# Fitting a minibinder to a helical face of acyl-CoA dehydrogenase

How does a binder grip a surface where small alanines and greasy side chains lie among arginines, lysines and acids? Covering nonpolar patches is usually rewarding, but covering a charge without giving it a partner is costly. That is the problem posed by this mostly helical site on an acyl-CoA dehydrogenase from Rhodospirillales. Every structure and binding effect described here comes from computation, not from measurement.

The target sequence, possibly one domain of the protein: MVGRSAVIRRQLTLAINAALGDETRYAAKLQAGGDFGAAKLAWAAIAEIRLALGSCASHDDDVYALHLGESLMDKRRDYLDLWDDPDGIGTSSFSRILDLVDSVT

The starting 83-residue minibinder: MSGIEFTEEEEEEIEKLQRIGQEIVDEARETAEEIVESLSELLSEEQKERLKDALIDRIIDIAGDFEPDEAEEFLEEVRRKRR

Co-folded model of the target and the binder:
């Protein structure tokens, strides 16, 4: 029987991976439409989220969401400092994942 | 990417995803064009374009269900079944 923190972590990771599928579809459709600059921003956000998932995987289950949230907040801040658009491509991707993190913390 | 500095690991992941994304797009277009051509005697030019766009969107939707490495395997299987 797994603990409550382990179940929450598993459910969060599954939800994030599903959201990344949506982000992947969005990025691929931008690319198919020829908007290569926007597509690259979308892919970069996906890459950062995937790398954050990997780097946070070693944390204990009860602090996993906190560490993941901190990592993604830092990345979102970097994008906001550069683009100053909270709804912009990439920035909105981090916000979407952070909403999932907030839902379990 | 204007202004954002990426580490070597980050750049490698971005390039991998961009490559997989381009493979998804290219395969979707090739498959859509084959299907549209097989029906070309039945469709107006406008209908061909609408069908092509719809097929591209649908194939991209399906590819998004896979992790990047799994997406490559899916696309290889799609190529094999077309032949």
């Amino acid at each position: 029987m797994v603990g409550r923190s382990a179940v929450i972590r598993r459910q969060l990771t599954l939800a994030i991976n599903a959201a990344l599928g949506d982000e992947t579809r969005y990025a691929a459709k931008l690319q198919a439409g020829g908007d290569f600059g926007a597509a690259k921003l979308a892919w970069a956000a996906i890459a950062e989220i995937r790398l954050a998932l990997g780097s946070c995987a070693s944390h204990d289950d009860d602090v996993y969401a906190l560490h993941l949230g901190e990592s993604l907040m830092d990345k979102r801040r970097d994008y906001l400092d550069l683009w100053d658009d909270p709804d912009g491509i990439g920035t909105s991707s981090f916000s979407r994942i952070l909403d999932l993190v907030d839902s379990v913390t | 990417m204007s202004g954002i500095e990426f580490t070597e690991e980050e750049e490698e992941e971005i390039e991998k995803l961009q490559r997989i994304g381009q493979e998804i797009v290219d395969e979707a277009r090739e498959t859509a064009e084959e299907i549209v051509e097989s029906l070309s005697e039945l469709l107006s030019e406008e209908q061909k374009e609408r069908l092509k766009d719809a097929l591209i969107d649908r194939i991209i939707d399906i590819a998004g269900d896979f992790e990047p490495d799994e997406a490559e395997e899916f696309l290889e299987e799609v190529r094999r079944k077309r032949r």

Each round mutates the best design so far and is compared with it.

## The edges of the site

Q: Does Q22→Y, in the binder's first helix, weaken or strengthen the predicted association with the target?

A: It weakens it. Binder Q22 hydrogen-bonds to target Q31, whereas the tyrosine rests against target F36. The aromatic contact apparently does not repay the lost hydrogen bond, so Q22 stays.

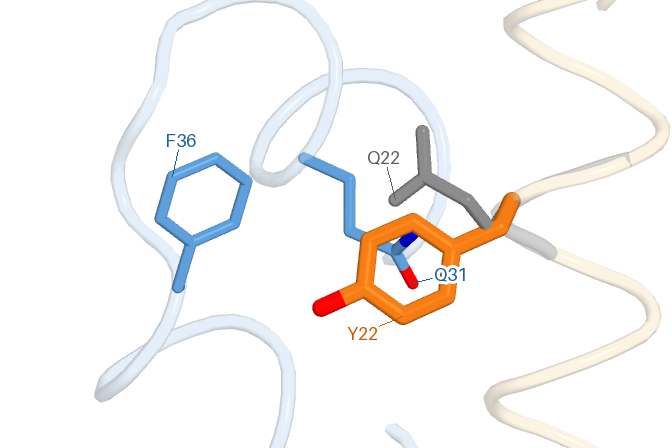
Q22→Y near target Q31 and F36, with the old side chain gray, the new one orange and target residues blue. The close-ups each come from a single predicted structure, whose polar contacts are dashed; some don't hold up in repeat predictions, and the text doesn't count them.

Q: True or false: I60→V/P68→M, in the second and third helices, makes the design a weaker predicted binder.

A: True, it becomes weaker. Valine keeps the isoleucine's contact with target K29, while methionine leaves the proline's partner, target R50, for target W43. Either the smaller side chain at 60 or the change of partner at 68 could be responsible. Neither is kept.

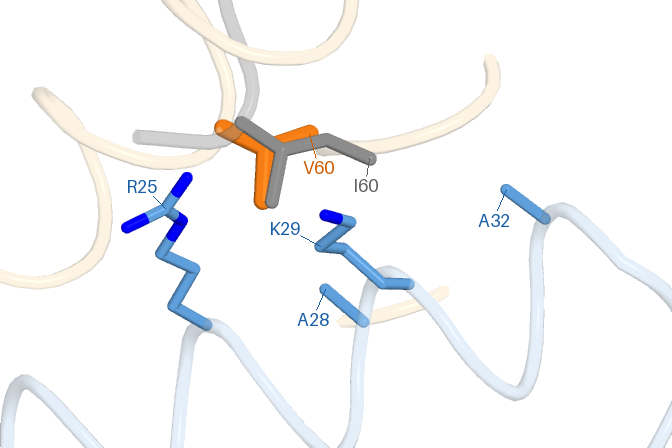
I60→V with target R25, A28, K29 and A32.

## The N-terminal loop and first helix

Q: Judge M1→W/E13→D: does predicted binding drop?

A: Yes, steeply, and the variant finds no reliable placement on the target. Binder M1 has no stable contact to lose, but E13 lies against target A47 and L51 and forms a salt bridge with R50. Aspartate is shorter and less comfortable in a helix, which makes it a plausible cause, though the tryptophan cannot be cleared. The pair is dropped.

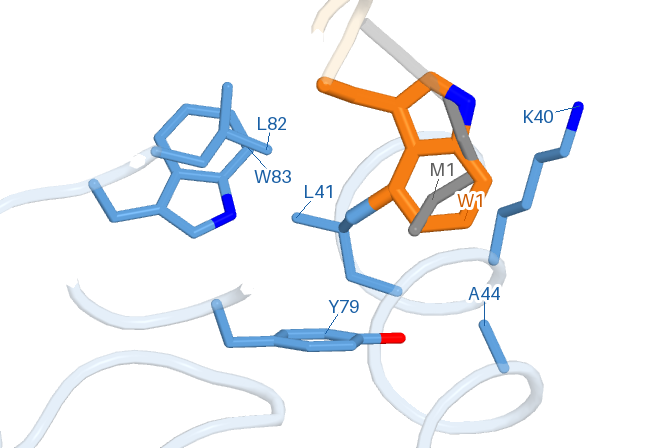
M1→W with target K40, L41, A44, Y79, L82 and W83.

Q: Is F6→M/L17→R predicted to be harmful or helpful?

A: Very harmful, apparently, with no trustworthy bound structure. Binder F6 normally reaches from the loop to target A44, and L17 nestles among target W43, I46, A47 and R50. Arginine would bring a positive charge into a largely nonpolar spot beside another arginine. That is a likely problem, but the lost ring at 6 may also count. Both are discarded.

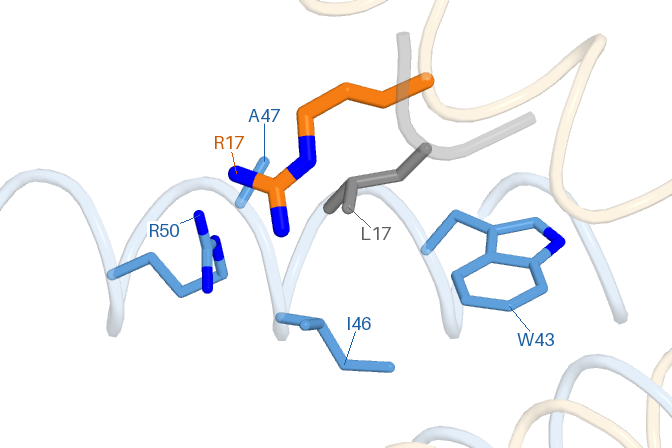
L17→R with target W43, I46, A47 and R50, the variant laid onto the earlier design's pose.

Q: Does E10→Y/R29→K, both in the first helix, weaken or strengthen the modelled association?

A: It weakens it greatly, leaving no dependable binding mode. Binder E10 touches target L51 and pairs with K75, although it also sits against the like-charged E48. Binder R29 hydrogen-bonds to the backbone of target A32. Tyrosine may be too bulky, or lysine may miss that bond, and this round cannot separate the two. Neither survives.

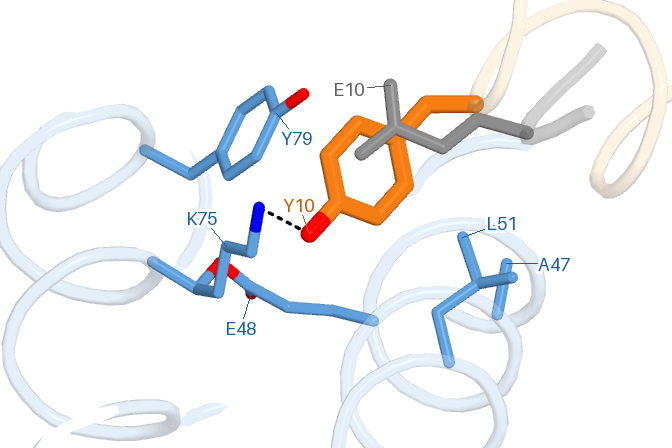
E10→Y with target A47, E48, L51, K75 and Y79.

Q: True or false: I4→S/D65→N, in the opening loop and second helix, lowers predicted affinity.

A: True, and by a wide margin. Binder I4 lies on target Y79 and L82, but serine only grazes D81 and L82. Asparagine reduces D65's salt bridge with target R25 to a hydrogen bond. Binder F6 picks up contacts while L17 loses target W43. Giving up both a nonpolar contact and a charge pair probably explains the fall, and the originals stay.

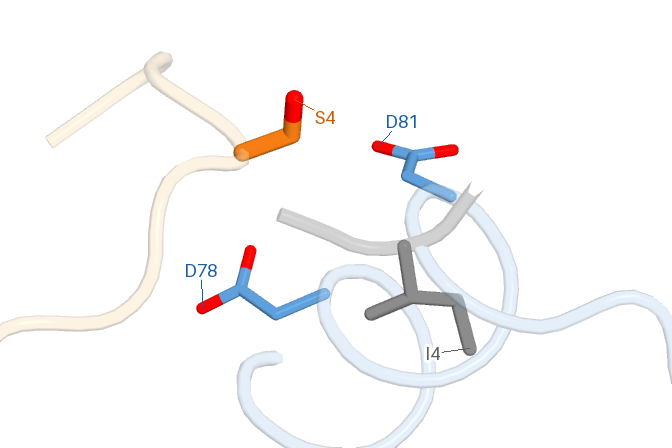
I4→S with target D78 and D81, the old binder laid onto the new pose.

Q: Judge I14→V, in the first helix: does computed binding drop?

A: Yes, sharply, and no convincing complex emerges. Binder I14 sits on target A44, and valine is just one carbon smaller. Because this mutation comes alone, the effect belongs to position 14. An alanine offers little to reach toward, so the binder may have to supply the bulk. Valine is rejected.

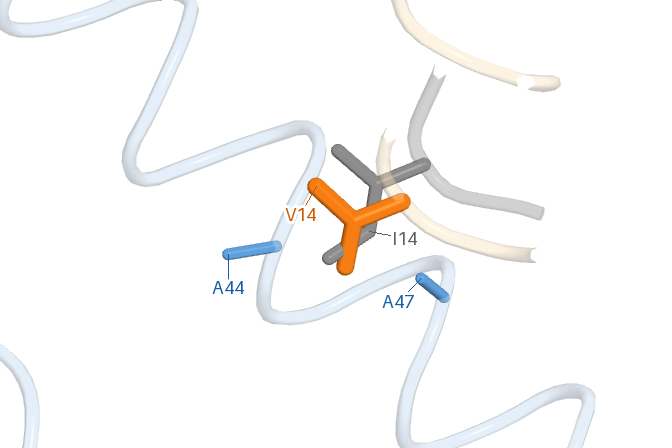
I14→V with target A44 and A47.

## Contacts from the loops and neighboring helices

Q: Is G3→S/G64→V harmful or helpful in the model?

A: Neither, apparently. Serine loses the loop glycine's faint touch on target L82. In the second helix, G64 merely brushes target G21 and R25, while valine settles against G21, T24 and R25. Elsewhere, small gains come with the loss of binder E13's contact with target L51. Added contact need not improve a prediction, and the glycines remain.

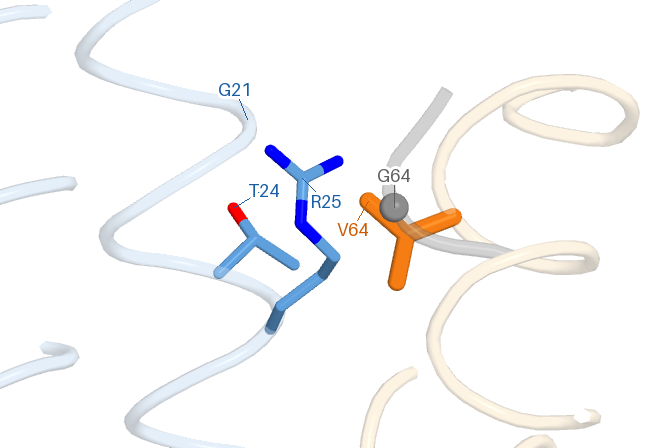
G64→V with target G21, T24 and R25.

Q: Does F6→V/E67→K, both in loops, weaken or strengthen the predicted association?

A: It weakens it considerably. Valine touches target L82 in place of A44, and binder I4 loses target Y79. Reversing the charge at 67 removes a salt bridge with target R50, and the lysine finds no lasting partner. Both changes could plausibly hurt, and neither is carried forward.

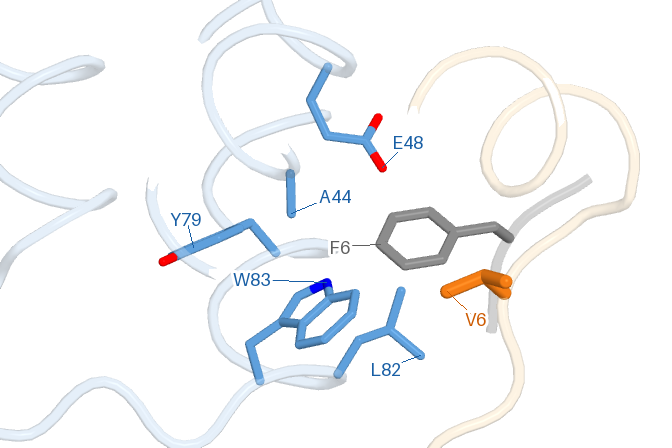
F6→V with target A44, E48, Y79, L82 and W83.

Q: True or false: E10→I/I14→F, a turn apart on the first helix, makes a weaker predicted binder.

A: True, much weaker, with no credible docked arrangement. Isoleucine cannot keep the salt bridge from binder E10 to target K75, and phenylalanine adds bulk over target A44. Without a reliable structure, there are no new contacts to explain the result or assign it to either mutation. The starting design still leads.

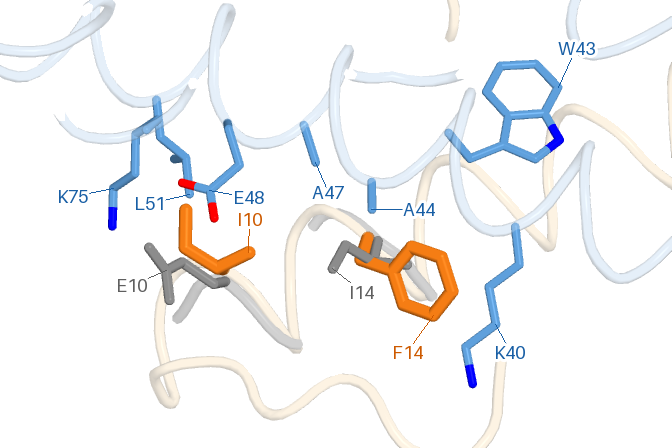
E10→I/I14→F with target K40, W43, A44, A47, E48, L51 and K75.

## The third helix and the patch around target L51

Q: Judge P68→I, at the start of the third helix: does predicted binding drop?

A: No, it climbs. Isoleucine lies against target R50, as proline does. Farther away, binder F6 gains contact with target Y79, E10 hydrogen-bonds to Y79, and I14 reaches target K40. The branched side chain may seat the whole binder better while staying on R50, which the earlier methionine leaves. This becomes the best design so far.

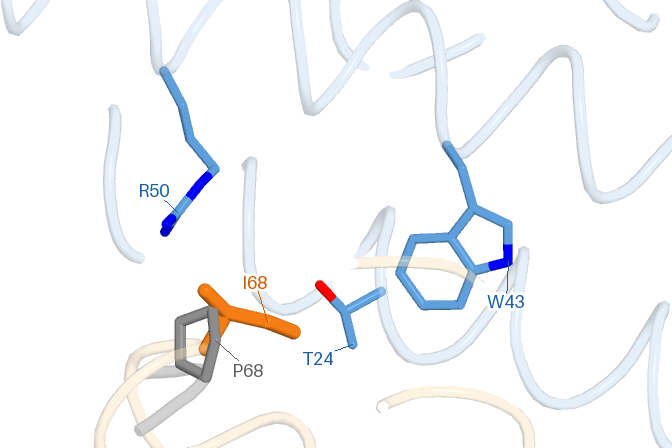
P68→I with target T24, W43 and R50.

Q: Is E10→L/A71→I expected to be harmful or helpful?

A: Helpful, apparently. Leucine gives up the glutamate's bonds to target K75 and Y79, but rests on A47 and E48 without pressing acid against acid. In the third helix, I71 just reaches target T24, where alanine makes no steady contact. Binder E11 also gains a salt bridge with target K40.

Relief of repulsion may contribute, but it is no guarantee: the earlier tyrosine and isoleucine variants also remove that charge. The credit stays with the pair, and both mutations join I68 in the best design so far.

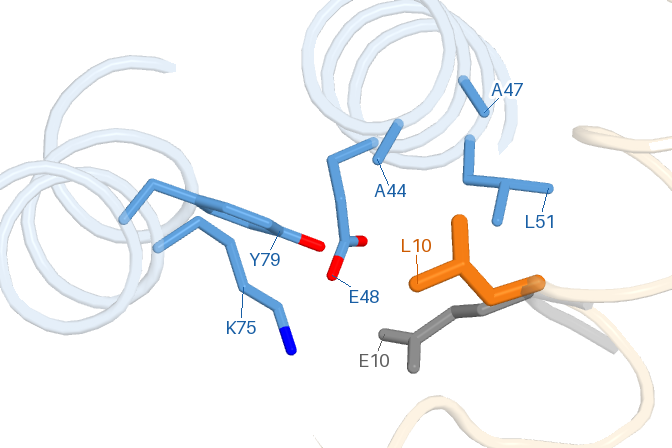
E10→L with target A44, A47, E48, L51, K75 and Y79.

## Along the first helix

Q: Does E11→L/R29→K weaken or strengthen the computed association?

A: It does neither. Leucine loses the salt bridge to target K40, and the binder's new lysine only skims target A32, without arginine's backbone hydrogen bond. Both polar links seem dispensable here. This casts suspicion on the tyrosine in E10→Y/R29→K, although the background differs. The pair is not adopted.

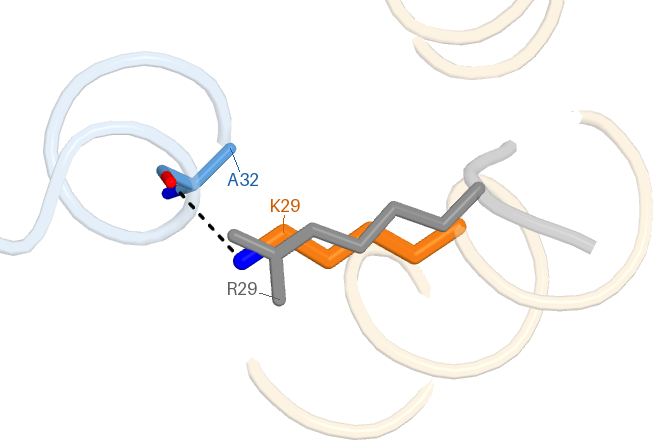
R29→K with target A32.

Q: True or false: L10→I/Q18→F weakens predicted binding.

A: False; it barely shifts. Isoleucine keeps target A47 and E48 and adds L51. Binder Q18 touches target W43, whereas F18 spreads across Q31, F36, K40 and W43, with a backbone hydrogen bond to Q31. Binder E9 loses target L51, however, and E11 loses its salt bridge, so gains and losses may cancel. Isoleucine at 10 is tolerable in this setting, but L10 and Q18 stay.

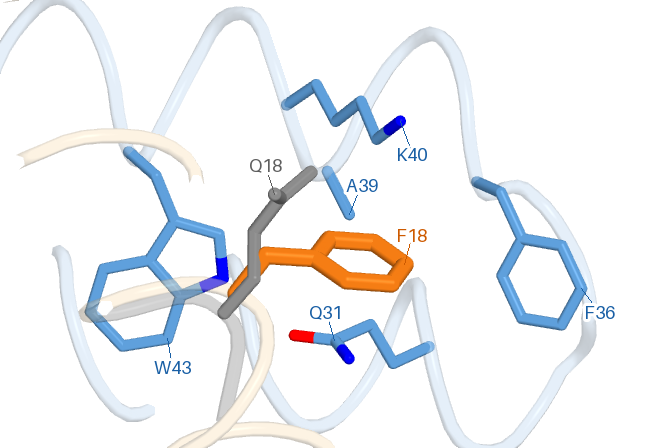
Q18→F with target Q31, F36, A39, K40 and W43.

Q: Judge E11→R: does modelled binding drop?

A: No, it holds steady. The salt bridge with target K40 disappears, and arginine makes no persistent contact. Since a lone charge reversal matters so little, and the leucine variant agrees, position 11 probably contributes little. E11 is retained.

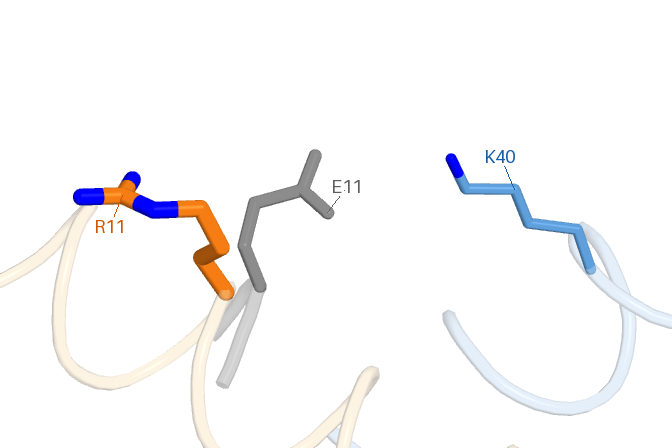
E11→R with target K40.

Q: Is V25→T/I71→A predicted to be harmful or helpful?

A: Very harmful, apparently. Binder V25 touches target Q31 and A32, while the more polar threonine keeps only A32. Returning to alanine at 71 removes the light touch on target T24. Binder I60 also loses target R25 and A28, and binder D69 loses a salt bridge with R50. I71 may help position the helices, but the threonine could equally be the cause. Both changes are set aside.

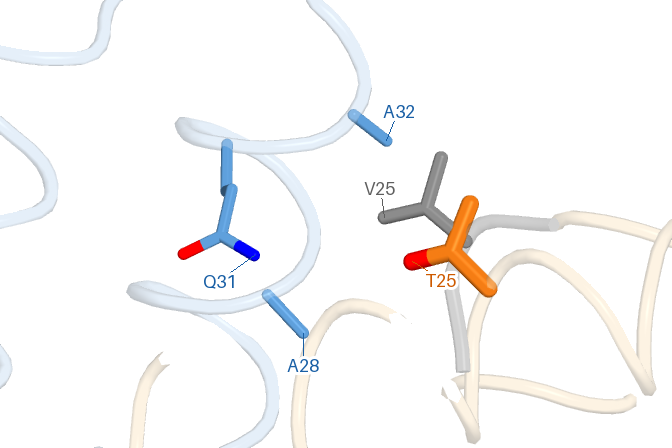
V25→T with target A28, Q31 and A32.

Q: Does I14→F/L55→I weaken or strengthen the predicted association?

A: It strengthens it. Phenylalanine keeps the isoleucine's contacts with target K40, W43 and A44 and extends to W83. Binder F6 leaves target A44 and gains L82 and W83. Position 55, in the second helix, has no stable target contact before or after, so the ring is the likelier contributor, though it is not isolated.

Extra reach fits the poor prediction for valine at 14. Yet F14 also appears in the much weaker E10→I/I14→F variant, so its value seems to depend on the surrounding residues. Both mutations are kept.

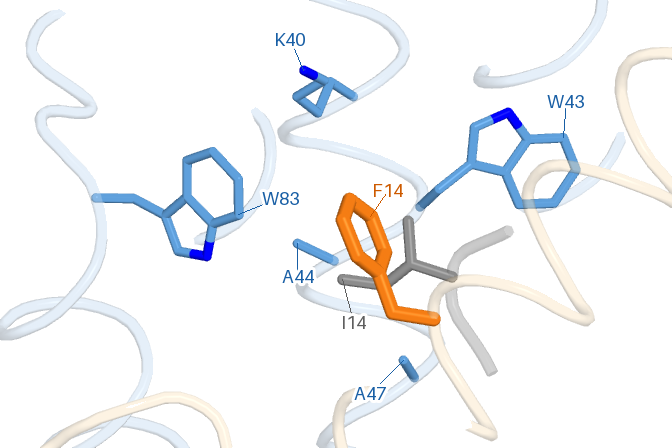
I14→F with target K40, W43, A44, A47 and W83.

## The assembled interface

The best design overall carries E10→L/I14→F/L55→I/P68→I/A71→I. It is predicted to bind far better than the start, with a confidently modelled interface.

Its sequence: MSGIEFTEELEEEFEKLQRIGQEIVDEARETAEEIVESLSELLSEEQKERLKDAIIDRIIDIAGDFEIDEIEEFLEEVRRKRR

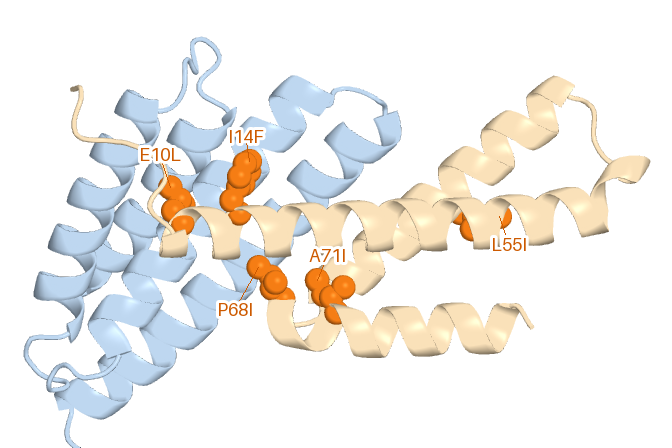
The whole final complex, with the target pale blue, the binder pale orange and side chains that differ from the start as orange spheres.

The predictions favor a nonpolar stripe along the binder's first helix: leucine at 10 against target E48 and L51, phenylalanine at 14 reaching target W43, A44 and W83, and leucine at 17 over target I46 and A47. Binder I4 and F6 extend the interface from the loop, V25 and I60 cover the stretch from target R25 to A32, and isoleucines suit 68 and, less certainly, 71.

Around that stripe, the favored designs give the target's positive charges acidic partners: binder E13 and D69 for R50, D65 for R25, and D61 for K29. Binder Q22 keeps its hydrogen bond to target Q31, while position 11 seems permissive.

The clearest things to avoid are valine at 14 and tyrosine at 22. Evidence from paired mutations also argues against shrinking 4 or 6, placing a positive charge at 17, making 25 polar, and shortening or removing the acids at 13, 65 and 67. Added bulk is favored only in some settings, so each larger side chain needs judging together with its neighbors.